# Fitting a nanobody to a Microbacterium SRPBCC protein

A tryptophan stands out from one strand of the target, an SRPBCC domain-containing protein from an unclassified Microbacterium, and both CDR1 and CDR2 of the starting nanobody lean on its ring. All structures and binding outcomes here are computed predictions, not measurements.

Target sequence: MADNVARADIDVEASPEKVWDIITTHASDVNFGAAVESDWTPGSPIVWRGEWNGKSFEDRGEIIEVERPRRLVLTHYSPMSGAEDTPENRHRLTYELSERDSGTHIEFTQDGNASESARAESEKNWRQHLAAVKEQAES

Starting nanobody: QVQLVESGGGLVQPGGRLRLSCAASGFTGQPFAYQWYRQSPGTERELVAAIRILFVIKDYGDSVKGRFTISRDNAKTTVYLEMNSLKPEDTATYYCSATYRSTTYWGRGTQVTVSS

Numbering runs sequentially along each chain, making that tryptophan Trp52. Each mutant is built on the incumbent, the best design so far.

## 1. Arginine 52 to lysine

The binder's Arg52, in CDR2, lies against target Trp52 and Phe57, forms a salt bridge with Asp59 and hydrogen-bonds to Ser78. With lysine, predicted affinity is about the same, and the incumbent stays. Lysine reproduces those contacts, so another long, positive side chain seems able to serve.

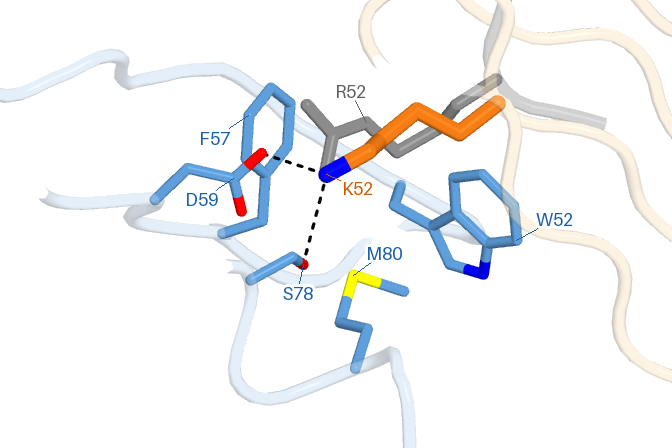
Arginine 52 to lysine, with the old side chain gray, the new one orange, and target Trp52, Phe57, Asp59 and Ser78 blue. These views use one predicted model apiece and draw its polar contacts as dashes; only those that persist from model to model count as bonds in the text.

## 2. Proline 31 to phenylalanine

Pro31 in CDR1 only grazes target Phe32. Predicted affinity rises with phenylalanine, and this mutant becomes the incumbent. The new ring hardly touches the target either, but binder Gln30 gains a hydrogen bond to the backbone of target Gln128, and binder Tyr100 reaches target Gly33, while some CDR2 packing is lost. The benefit may be indirect, through freeing the loop from proline's constraint.

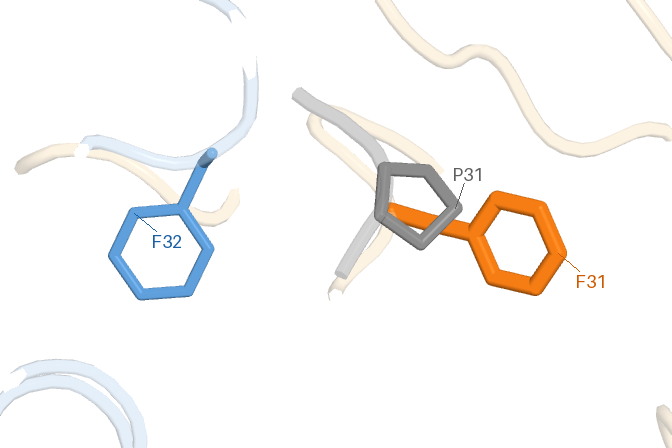
Proline 31 to phenylalanine, beside target Phe32.

## 3. Isoleucine 51 to tryptophan

Ile51 in CDR2 brushes target Trp52 and Glu121. The mutant is expected to be a weaker binder and is set aside. Its indole rests on Glu121, while binder Ile53 loses its packing on target Asn125 and binder Arg72 its hydrogen bond to target Gln128. So large a ring may displace its neighbours, although other contacts are gained.

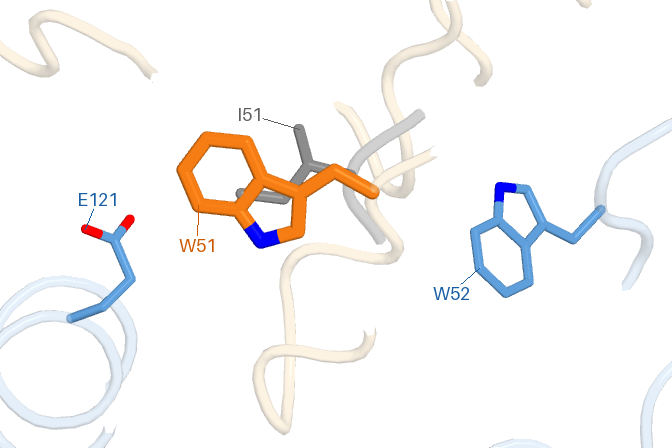
Isoleucine 51 to tryptophan, with target Trp52 and Glu121.

## 4. Phenylalanine 32 to proline, phenylalanine 55 to serine, tyrosine 100 to serine

The binder's Phe32 (CDR1) touches target Trp52 and Phe57, its Phe55 (CDR2) sits among target Trp48, His76, Leu93 and Trp126, and its Tyr100 (CDR3) covers target Phe32 and Gly33. Predicted affinity falls steeply, and the incumbent stands. The mutant cannot be placed reliably on the target. Losing so much aromatic surface is a plausible cause, but no single mutation can be blamed.

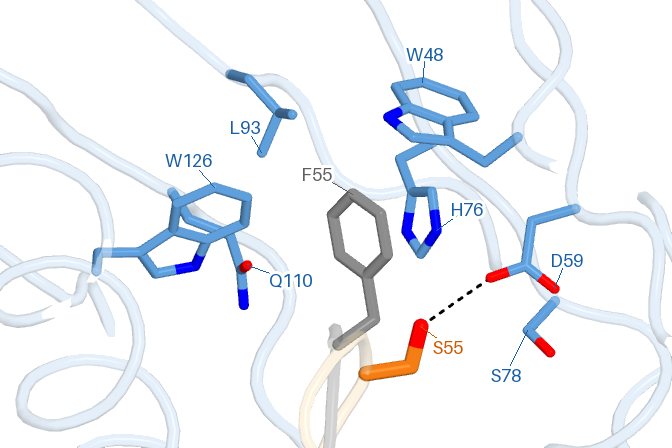
Phenylalanine 55 to serine, among target Trp48, His76, Leu93 and Trp126.

## 5. Phenylalanine 32 to methionine

Binder Phe32, which rests on target Trp52 and Phe57, now changes alone. Methionine is predicted to strengthen binding and is carried forward. It keeps the Phe57 contact and trades Trp52 for target Ala34, while binder Arg52 regains Phe57. A flexible hydrophobic chain probably fits between the target's loop and strand better than a rigid ring.

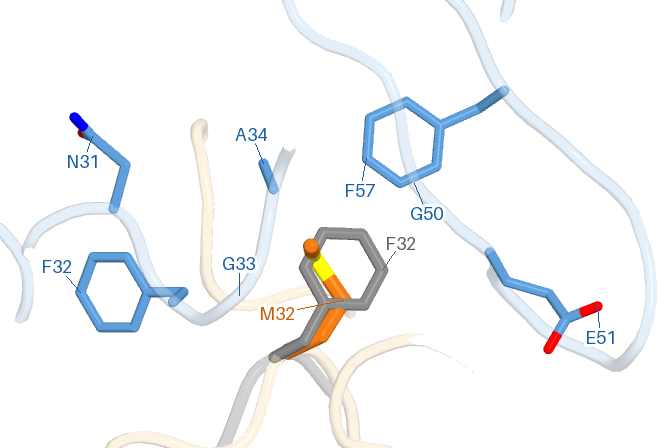
Phenylalanine 32 to methionine, near target Phe32, Ala34, Gly50 and Phe57.

## 6. Arginine 52 to tyrosine, isoleucine 53 to lysine, aspartate 59 to asparagine

In CDR2, Arg52 pairs with target Asp59, Ile53 lies against target Phe32 and Asn125, and the binder's own Asp59 touches target Trp52. Predicted affinity is much lower, so nothing is kept. Tyr52 offers a hydrogen bond in place of the salt bridge, Lys53 retains only the backbone hydrogen bond to Asn125, and Asn59 just grazes target Met80. Lost charge pairing and lost hydrophobic packing could both contribute.

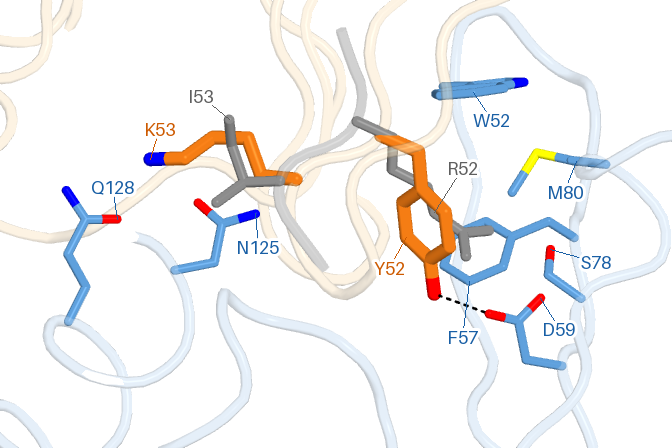
Arginine 52 to tyrosine and isoleucine 53 to lysine, with target Trp52, Phe57, Asp59 and Asn125.

## 7. Methionine 32 to valine, leucine 54 to histidine, serine 102 to asparagine

Binder Met32 contacts target Ala34 and Phe57, Leu54 in CDR2 meets target Phe32, Trp48 and Phe57, and Ser102 in CDR3 skims target Glu51. This mutant is expected to be a far weaker binder and is dropped. Val32 exchanges Ala34 for target Phe32, His54 loses Phe57, and Asn102 remains peripheral. I suspect the shorter reach at 32 or the polar ring amid aromatics at 54, but the effects are not separated.

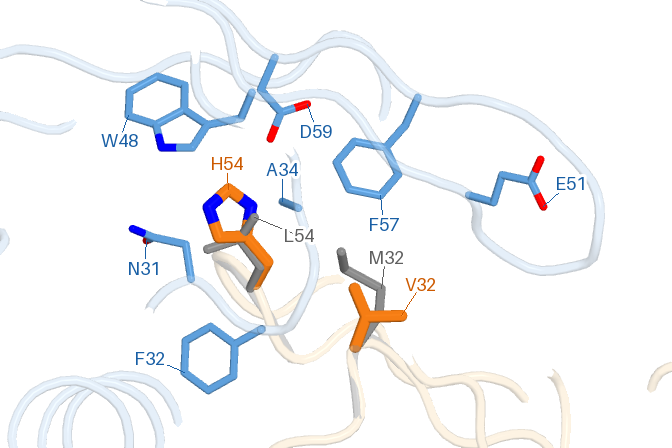
Leucine 54 to histidine and methionine 32 to valine, with target Phe32, Ala34, Trp48 and Phe57.

## 8. Methionine 32 to tyrosine, glutamine 35 to serine, leucine 54 to valine

Binder Met32 and Leu54 start from those same hydrophobic contacts, and Gln35 in CDR1 lightly touches target Trp52 and Asn53. Together the mutations are predicted to weaken binding greatly, leaving the incumbent in place. Tyr32 hydrogen-bonds to the backbone of target Glu51 and Ser35 to Asn53, but Val54 reaches only target Phe32. The new polar bonds may not repay the lost packing.

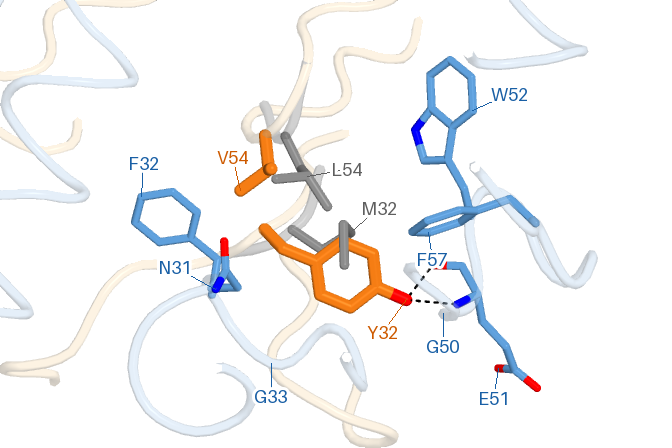
Methionine 32 to tyrosine and leucine 54 to valine, with target Phe32, Gly33, Glu51 and Phe57.

## 9. Threonine 104 to aspartate

Thr104 in CDR3 has no persistent contact with the target. Predicted affinity is essentially unchanged, and the incumbent keeps threonine. The aspartate finds no partner either, which probably explains why its charge matters so little here.

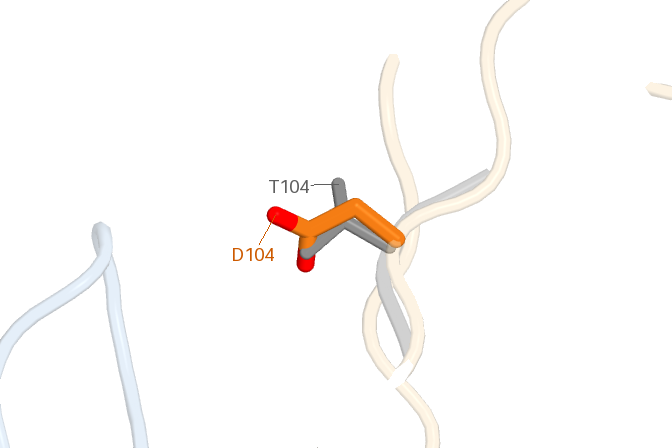
Threonine 104 to aspartate, with no target residue near enough to draw.

## 10. Arginine 52 to glutamine

Binder Arg52 lies across target Trp52 and Phe57 while pairing with Asp59. With glutamine, predicted affinity falls sharply, so arginine stays. Gln52 still touches Phe57 and hydrogen-bonds to Asp59, but loses Trp52 and the salt bridge. Set beside lysine, this suggests that a shorter, neutral donor cannot replace a long cation.

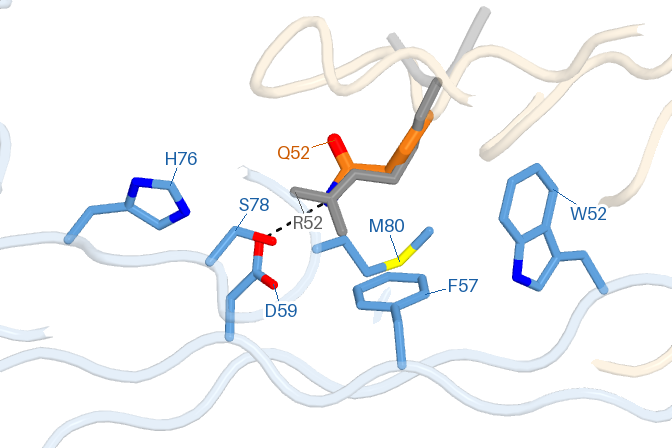
Arginine 52 to glutamine, with target Trp52, Phe57 and Asp59.

## 11. Valine 56 to asparagine

Val56 in CDR2 rests against Glu121 on a target helix. Predicted affinity is higher with asparagine, giving a new incumbent. The amide hydrogen-bonds to Glu121, and a donor presumably suits that carboxylate better than methyl groups do. Binder Met32 also gains a backbone-to-backbone hydrogen bond with target Phe32, though binder Ile53 and Leu54 lose some packing.

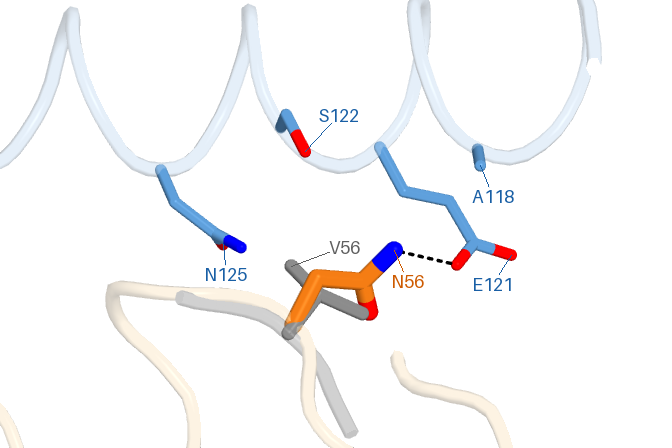
Valine 56 to asparagine, beside target Ala118, Glu121, Ser122 and Asn125.

## 12. Phenylalanine 55 to asparagine

Binder Phe55 occupies the pocket lined by target Trp48, His76, Leu93 and Trp126. Asparagine is predicted to weaken binding severely and is not kept. It hydrogen-bonds to target Ser78, but the pocket contacts vanish and the nanobody shifts position. The ring appears to be an anchor that a small polar group cannot replace.

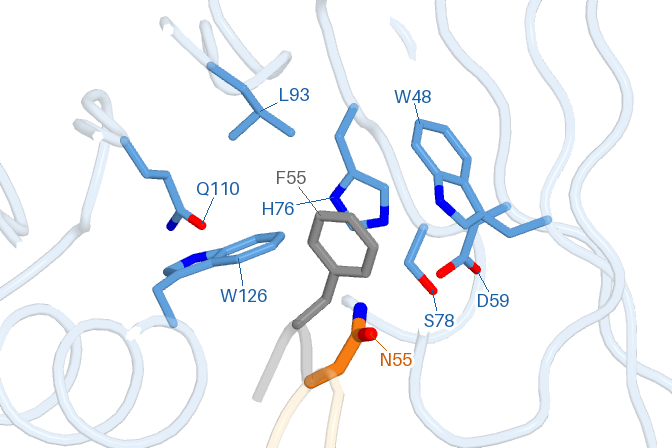
Phenylalanine 55 to asparagine, with target Trp48, His76, Ser78, Leu93 and Trp126.

## 13. Arginine 52 to histidine

In the incumbent, Arg52 touches target Trp52, Phe57 and Met80 and bonds to Asp59 and Ser78. The histidine mutant is expected to be a much weaker binder and is discarded. No dependable binding arrangement emerges, so there are no contacts to read. Being short and mostly uncharged, histidine probably cannot maintain the salt bridge.

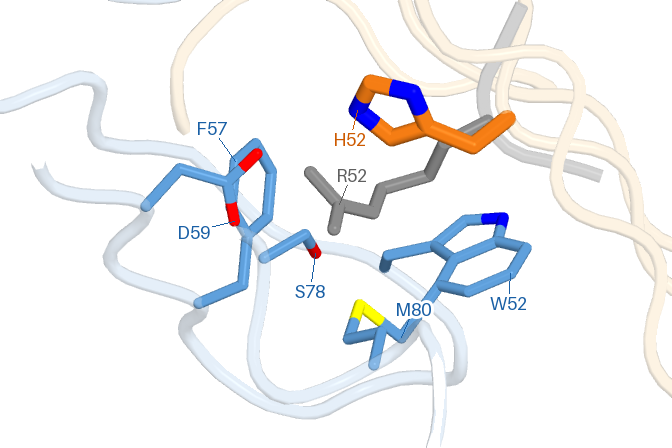
Arginine 52 to histidine, with target Trp52, Phe57, Asp59, Ser78 and Met80.

## 14. Alanine 33 to valine, isoleucine 51 to tyrosine, threonine 104 to aspartate

Neither Ala33 in CDR1 nor Ile51 in CDR2 now contacts the target consistently, and binder Thr104 only brushes target Trp52 and Asn53. Predicted affinity rises, and all three mutations enter the incumbent.

Val33 and Asp104 both meet Trp52, and Asp104 also lies against Asn53 and hydrogen-bonds to its backbone. Tyr51 merely grazes target Glu121 and Asn125. Closer enclosure of Trp52 and Asn53 is the likely gain. Aspartate 104 alone made no difference in an earlier background, so it may depend on the other changes, and the credit belongs to the set.

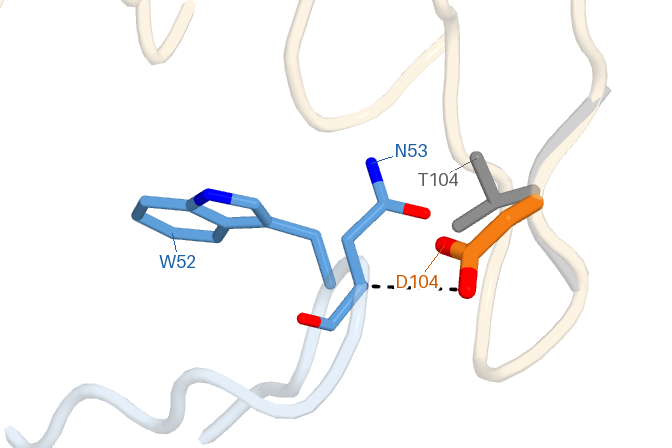
Threonine 104 to aspartate, beside target Trp52 and Asn53.

## 15. Arginine 52 to tyrosine, arginine 101 to leucine, aspartate 104 to asparagine

Binder Arg52 pairs with target Asp59, Arg101 in CDR3 pairs with target Asp29 and touches Gly33, and binder Asp104 engages target Trp52 and Asn53. Predicted affinity is lower, and the incumbent holds. Tyr52 hydrogen-bonds to Asp59, Leu101 keeps only Gly33, and Asn104 holds on to Asn53. Both salt bridges go, as do the Trp52 contacts from positions 52 and 104, and any of these losses could be responsible.

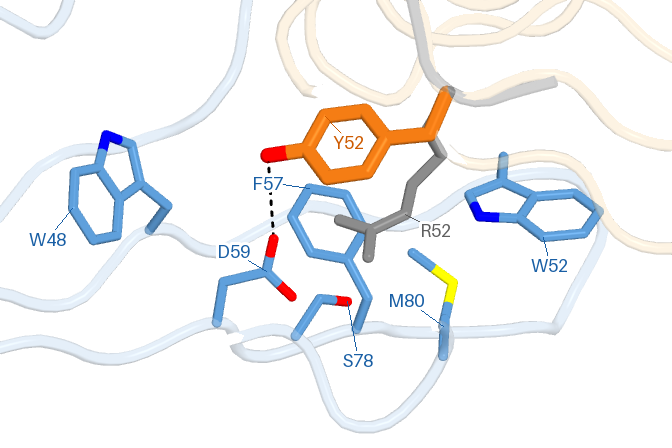
Arginine 52 to tyrosine, with target Trp52, Phe57, Asp59 and Met80.

## The best design and what the target wants

Mutant 14 is the best overall, with a confidently modelled interface and a predicted affinity far above that of the start. It carries proline 31 to phenylalanine, phenylalanine 32 to methionine, alanine 33 to valine, isoleucine 51 to tyrosine, valine 56 to asparagine and threonine 104 to aspartate.

Final nanobody: QVQLVESGGGLVQPGGRLRLSCAASGFTGQFMVYQWYRQSPGTERELVAAYRILFNIKDYGDSVKGRFTISRDNAKTTVYLEMNSLKPEDTATYYCSATYRSTDYWGRGTQVTVSS

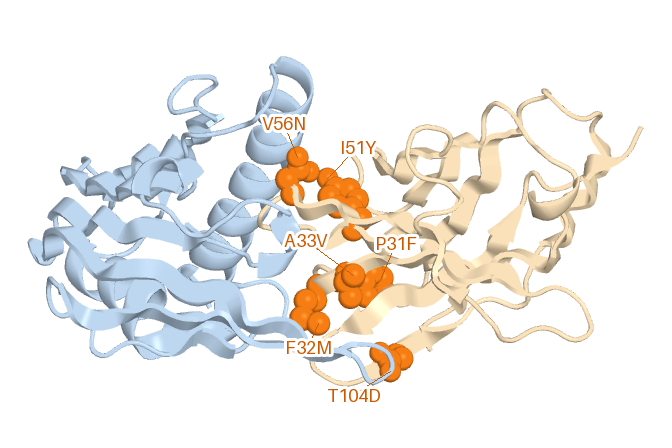
The final complex, with the target pale blue, the binder pale orange and the mutated side chains as orange spheres.

The predictions favor a binder anchored through CDR2. Position 52 needs a long cation, arginine or lysine, to cross target Trp52 and Phe57 and pair with Asp59. Position 55 needs a large hydrophobic group, here phenylalanine, in the target's Trp48 and Trp126 pocket. Asparagine at 56 supplies a hydrogen bond to target Glu121, and in CDR1 phenylalanine at 31 and flexible methionine at 32 are preferred.

Less certainly, because the evidence comes from combined mutations, the predictions favor hydrophobic Ile53 and Leu54 in the binder, Arg101 opposite target Asp29, and Val33 and Asp104 around target Trp52. They argue against neutral residues at binder position 52, small polar ones at 55, and giving up a salt bridge or a filled pocket for a hydrogen bond.